Q: The target is the bacterial small ribosomal subunit protein uS15: MHYNAEQKSKIILKFGFNNIKNTGITEVQVALLTQRINALKSHFNKHKQDHHSRRGLLHIVTRRRKLLKYLKKSSVLRYNNLIESLALRH

The starting design is a 66-residue minibinder: MSEEELDEEISELTVEELEEVISILFPVAIRSFKSPDGDPAEVASLRRQIARLVRAYAAKKREEQQ

Structure prediction before any mutation:
């Protein structure tokens, strides 16, 4: 998996209310998982024989869905804003 | 990881998630199938994963039509 500390910090600040330490917020976790999925696309173009990363992809997608379901039940407004910000389809 | 655990994990994915995963892995599979120098065990594993994903996708699409 490849994404750098600068990208991670930017995501935490953007979705964590401009607080670099605010990694527990659901939106931050979803955004980080989405970035990991995007990084996996690049990884697979270079390393097509990586069974561990293929299984990791399934786990990441599933975890993101569970977090999104939790957020939707907690606040439809926050859920809709996050979906729009990440350009996700439900 | 057993095949049964993988099937259960795939069965939990939505149609949209299956489309996303297939879109990521299908080009990888095509390149791997065309490369005879690849590890046969990994090629077979990837082929099985793609087949499971496609079957799950087809089943979920049938459910949406009901």
């Amino acid at each position: 998996m490849h994404y750098n500390a600068e990208q991670k910090s930017k995501i935490i600040l953007k979705f964590g209310f401009n607080n670099i330490k605010n990694t527990g917020i659901t939106e931050v976790q979803v955004a980080l998982l989405t970035q990991r999925i995007n990084a996996l696309k690049s990884h697979f173009n270079k390393h097509k024989q990586d069974h561990h990363s293929r299984r990791g992809l399934l786990h990441i997608v599933t975890r993101r869905r569970k977090l999104l379901k939790y957020l939707k039940k907690s606040s439809v407004l926050r859920y809709n804003n996050l979906i729009e910000s990440l350009a996700l389809r439900h | 990881m057993s095949e049964e655990e993988l099937d259960e994990e795939i069965s939990e994915l939505t149609v949209e998630e299956l489309e996303e995963v297939i879109s990521i892995l299908f080009p990888v599979a095509i390149r791997s199938f065309k490369s005879p120098d690849g590890d046969p065990a990994e090629v077979a594993s990837l082929r099985r994963q793609i087949a499971r994903l496609v079957r799950a996708y087809a089943a979920k699409k049938r459910e949406e039509q009901q």

Where do they meet?

A: On a mostly helical surface, where the target's hydrophobic F44, L57, L58 and V61 lie among the positively charged K41, K48, R54, R64 and R65. The binder's helix 2 supplies most of the contacts, helped by helices 1 and 3. All the structures and binding outcomes here come from computation, and none has been measured. Each step is compared with the parent, meaning the best design so far.

Q: I'm thinking about E17M in the binder's helix 2. Is it worth it?

A: Probably not; binding is predicted to fall. E17 rests against the target's V61 and R65 and forms a salt bridge with R65. Methionine touches R65 and H90 but cannot pair charges, which may explain the loss. The binder's L25 also loses contact with target F44, and its V28 with target K48. The parent stays.

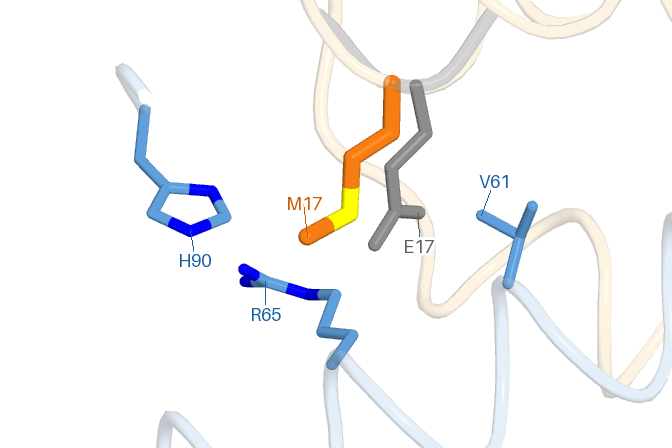
E17M beside target V61, R65 and H90, with the old side chain gray, the new one orange and target residues blue. Here and below, any dashes link polar atoms that lie close in one sampled model; the discussion ignores those that don't recur across predictions.

Q: Is binding lost with D39H, in a binder loop?

A: No, it's predicted to be preserved. Aspartate only grazes the target's Q49, and histidine makes no lasting contact, so little seems to be at stake. Neutral mutations like this are not carried forward.

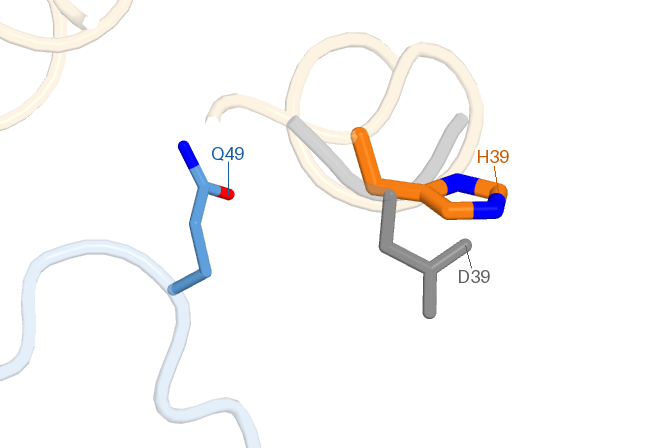
D39H near target Q49.

Q: With E42F in helix 3, would the binder hold on more firmly?

A: No, about as firmly as before, by prediction. Glutamate touches the target's Q49 and forms a salt bridge with R54. Phenylalanine instead lies against K48, Q49 and H51, so the ring's packing may offset the lost charge pair.

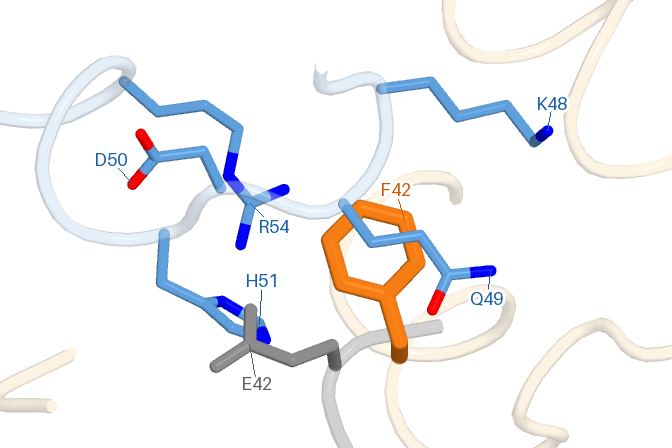
E42F with target K48, Q49, H51 and R54.

Q: Estimate whether L53N, in the same helix, improves, impairs or maintains binding.

A: It likely impairs it, by a large predicted margin, and is dropped. L53 only brushes the target's L58, yet the variant cannot be placed reliably on the target. That slight contact doesn't explain the result; perhaps leucine supports the binder's own fold in a way polar asparagine cannot.

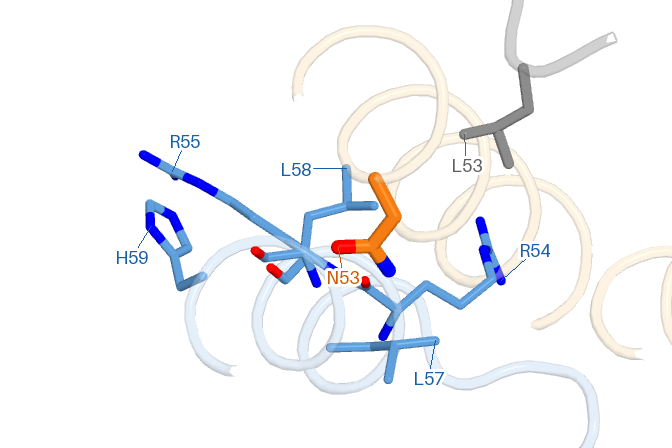
L53N laid onto the parent's pose, near target R54, R55, L57, L58 and H59.

Q: Does E12P, in the binder's helix 1, weaken the interaction?

A: No, the modelled interaction is essentially unaffected. A backbone hydrogen bond to the target's R65 gives way to proline packing against that residue. Proline often disrupts helices, but may be tolerated here because the helix is ending.

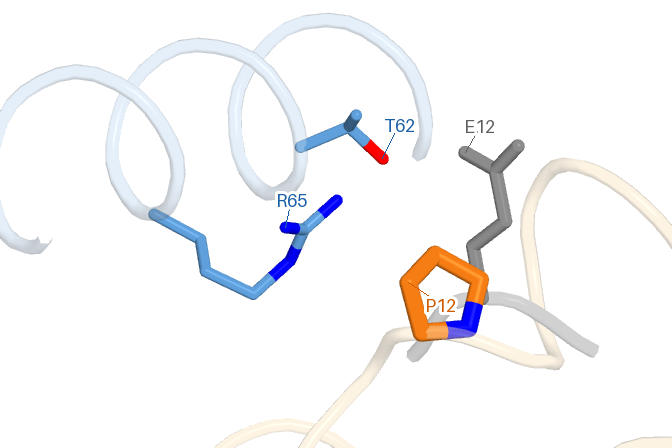
E12P with target T62 and R65.

Q: Would L13D, in the binder loop just after it, be worthwhile?

A: Probably not; predicted binding falls steeply, so leucine stays. L13 lightly touches the target's L58, V61, T62 and R65, while the aspartate variant has no dependable bound structure. Placing a charge beside that partly hydrophobic patch may cost more than nearby R65 can repay.

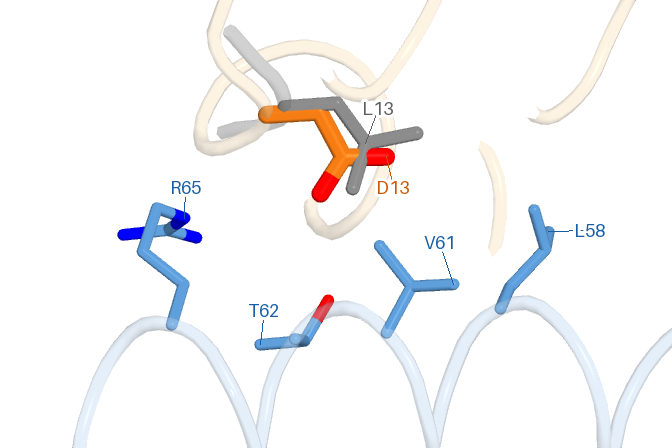
L13D laid onto the parent's pose, with target L58, V61, T62 and R65.

Q: Is binding lost with V21G in helix 2?

A: No, it's expected to hold about level. Valine sits against the target's L58, whereas glycine hardly reaches L57, and the binder shifts. Its E17 loses target V61, and its L25 loses F44 and R54. Meanwhile its E9 gains packing with target T62 and K66 and a salt bridge to K66, which may compensate.

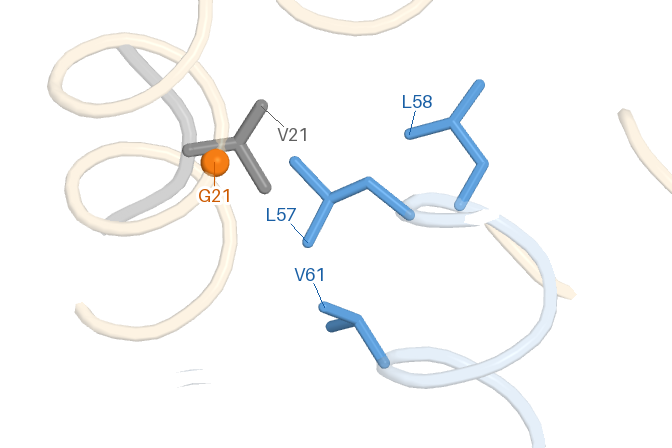
V21G near target L57, L58 and V61.

Q: Had the binder carried E42R, would its grip be firmer?

A: No, the computed grip is much the same. The salt bridge to the target's R54 goes, but arginine keeps contact with Q49 and hydrogen-bonds to its backbone. Together with E42F, this suggests the bridge is replaceable.

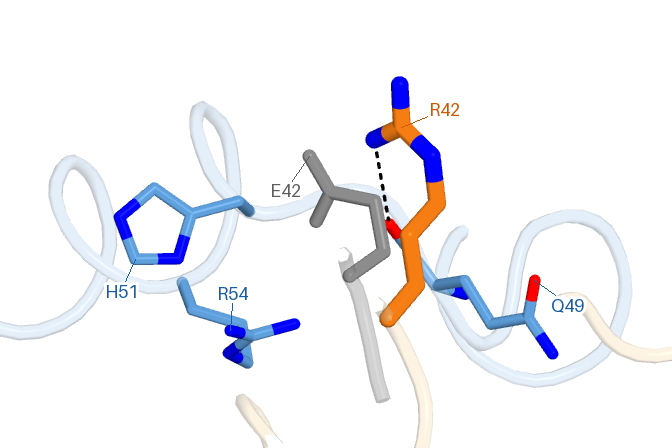
E42R with target Q49, H51 and R54.

Q: What's your estimate for S45D in helix 3: better, worse or unchanged?

A: Binding is predicted to be maintained. Serine's hydrogen bond to the target's R54 becomes a salt bridge, and aspartate also hydrogen-bonds to H51. The binder's E9 gains a bridge to target R55 too. These additions bring no clear benefit, possibly because charged groups must shed water to pair.

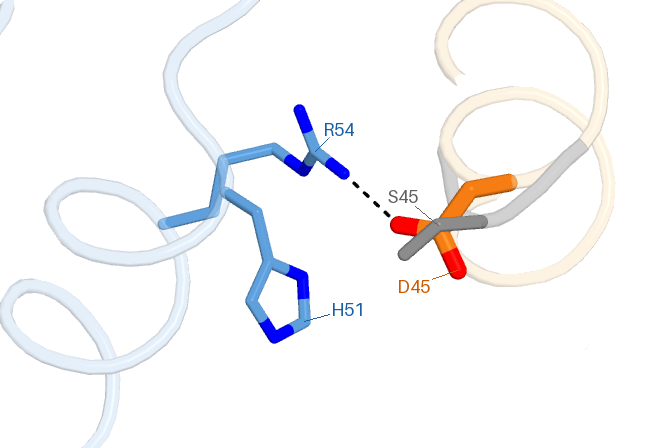
S45D with target H51 and R54.

Q: Do L13N, E20A and R31Y together weaken the interaction?

A: Yes, the prediction is much weaker, and the set is discarded. In the parent, loop residue L13 skims the patch around target V61. On helix 2, E20 pairs with target R64, and R31 hydrogen-bonds to target N45 and the backbone of F44. The variant has no trustworthy placement, and no single mutation can be blamed.

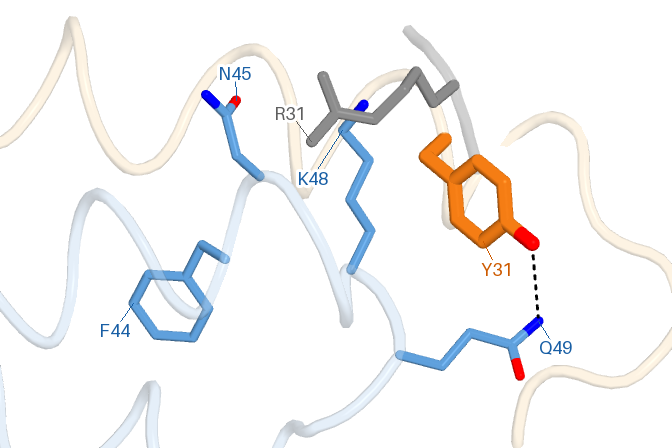
R31Y with target F44, N45, K48 and Q49.

Q: How about combining L13M, V21A and E42I? Worth it?

A: Probably not; a large drop in binding is expected. This alters the same loop contact, shortens the side chain facing target L58 and removes the charge that pairs with target R54. No convincing complex emerges. Positions 21 and 42 each tolerate other mutations, which casts suspicion on L13M, but the combination could be responsible. The starting design remains the parent.

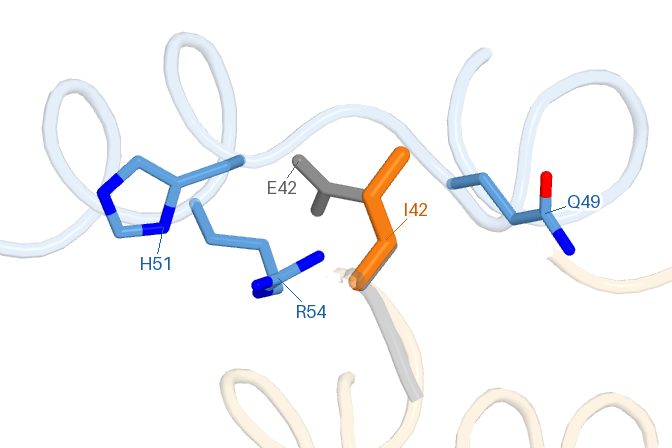
E42I laid onto the parent's pose, near target Q49, H51 and R54.

Q: Is binding lost with E9N in helix 1?

A: No, a gain is predicted, and this becomes the parent. Position 9 moves its contact from the target's L58 to T62. The binder's L13 now settles against target V61 and R65, and its M1 reaches H59, while its E17, V21 and L25 lose contact with V61, L58 and F44 respectively. The shorter, neutral side chain may let the loop seat more closely.

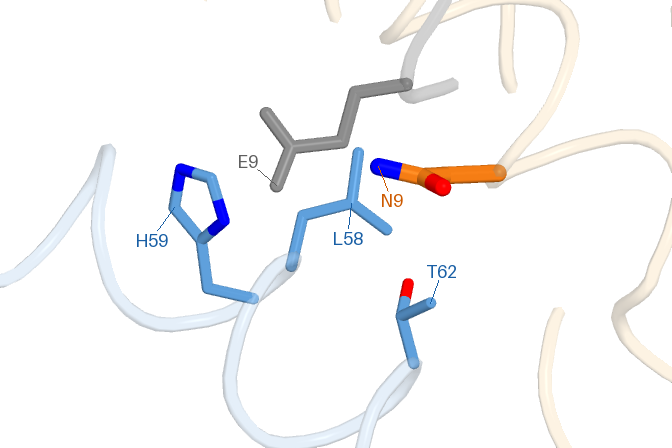
E9N with target L58, H59 and T62.

Q: With L13R, would this parent hold the target more firmly?

A: No, far less firmly in the prediction, so leucine is kept. L13 lies against the target's V61 and R65, and with arginine the binding arrangement becomes uncertain. Repulsion from R65 might contribute, but aspartate also fares badly here, so a need for leucine's hydrophobic shape fits both better.

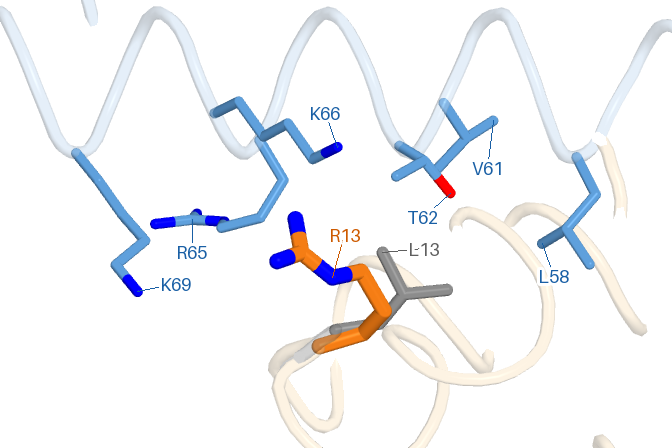
L13R laid onto the parent's pose, near target L58, V61, T62 and R65.

Q: Estimate the effect of E17H in helix 2.

A: It likely impairs binding, with a severe predicted loss, and is set aside. Glutamate both touches the target's R65 and forms a salt bridge with it. The histidine variant gives no reliable structure to inspect, but like methionine it lacks the negative charge, a plausible shared cause.

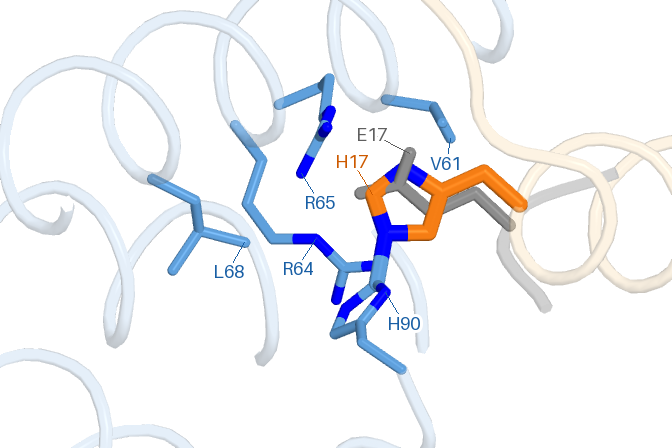
E17H with target V61, R64, R65, L68 and H90.

Q: Does E17D weaken the interaction?

A: No, the interaction is predicted to tighten, and E17D joins E9N in the parent. Aspartate keeps the packing and salt bridge with the target's R65 and adds contact with V61. The binder's N9 gains target L58 and its E12 gains T62 and K66, though its I10 loses L58. The same charge on a shorter side chain may draw the surfaces together.

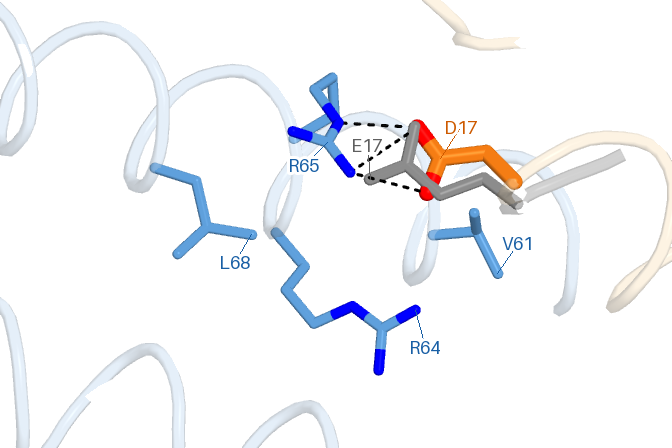
E17D with target V61, R64, R65 and L68.

Q: I'm considering N9L, E12M and S23D in one step. Worth it?

A: Probably, yes. A gain in binding is predicted, and all three are carried forward. On helix 1, L9 keeps asparagine's contacts with target L58 and T62 and adds H59. M12 stays against T62 and K66 but gives up glutamate's salt bridge and backbone hydrogen bond to target K69. The binder's L6 also loses L58.

On helix 2, S23 has no stable partner, whereas D23 forms a salt bridge with target R89, as the binder's E19 now does. Both hydrophobic packing and charge pairing could help, but their shares can't be separated.

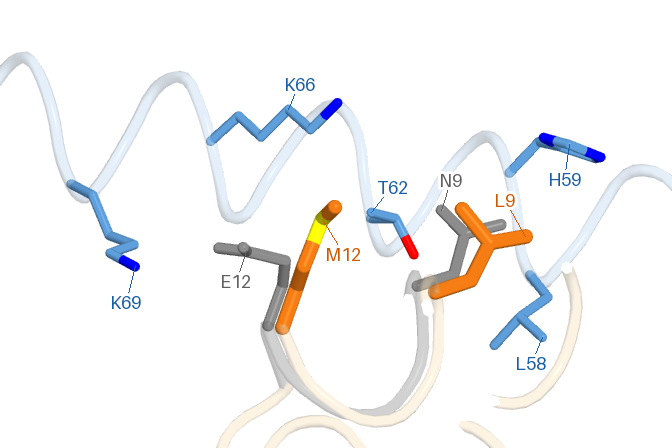
N9L and E12M with target L58, H59, T62, K66 and K69.

Q: Is binding lost with S45A in helix 3?

A: No, modelled binding is preserved, and the parent stays. By now serine only grazes the target's R54, and alanine has no persistent contact, so the hydroxyl appears dispensable.

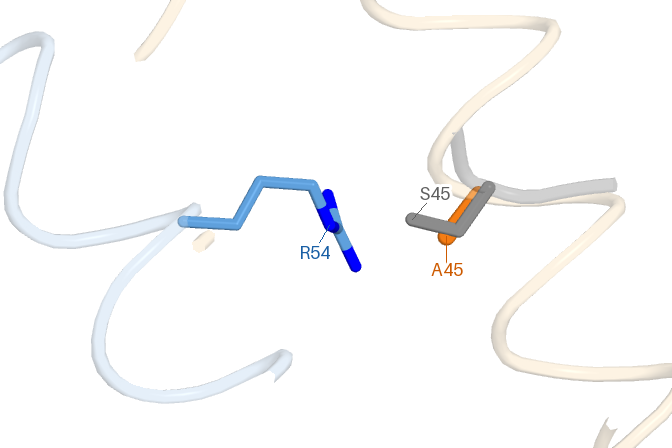
S45A near target R54.

Q: Which design comes out best overall?

A: The one carrying E9L, E12M, E17D and S23D relative to the start. It is predicted to bind far better than the starting design, with a confidently modelled interface.

Its sequence is: MSEEELDELISMLTVEDLEEVIDILFPVAIRSFKSPDGDPAEVASLRRQIARLVRAYAAKKREEQQ

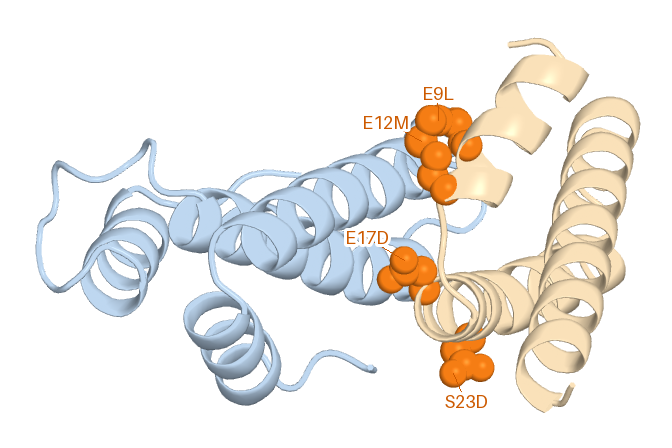
The final complex, with the target pale blue, the binder pale orange and the side chains that differ from the start as orange spheres.

Q: So what does this target want from a binder?

A: The predictions favor hydrophobic packing bordered by acidic side chains. The binder's L9, M12 and L13 cover the target helix from L58 to K66, while its I24, L25 and V28 cover the area around F44 and L57, though those last three are never varied. Around them, D17 pairs with target R65, E20 with R64, and E19 and D23 with R89.

The clearest preferences are an acid at binder position 17, ideally aspartate, and leucine at 13. At 9, neutral asparagine outperforms glutamate, while L9, M12 and D23 are supported only as a group. Positions 21, 39, 42 and 45 accept the single mutations tried, without gain.

The predictions argue against putting either charge at 13, removing the charge at 17, or replacing L53 with asparagine. Both of those leucines scarcely meet the target at the start, so a light contact does not mean a residue is free to change.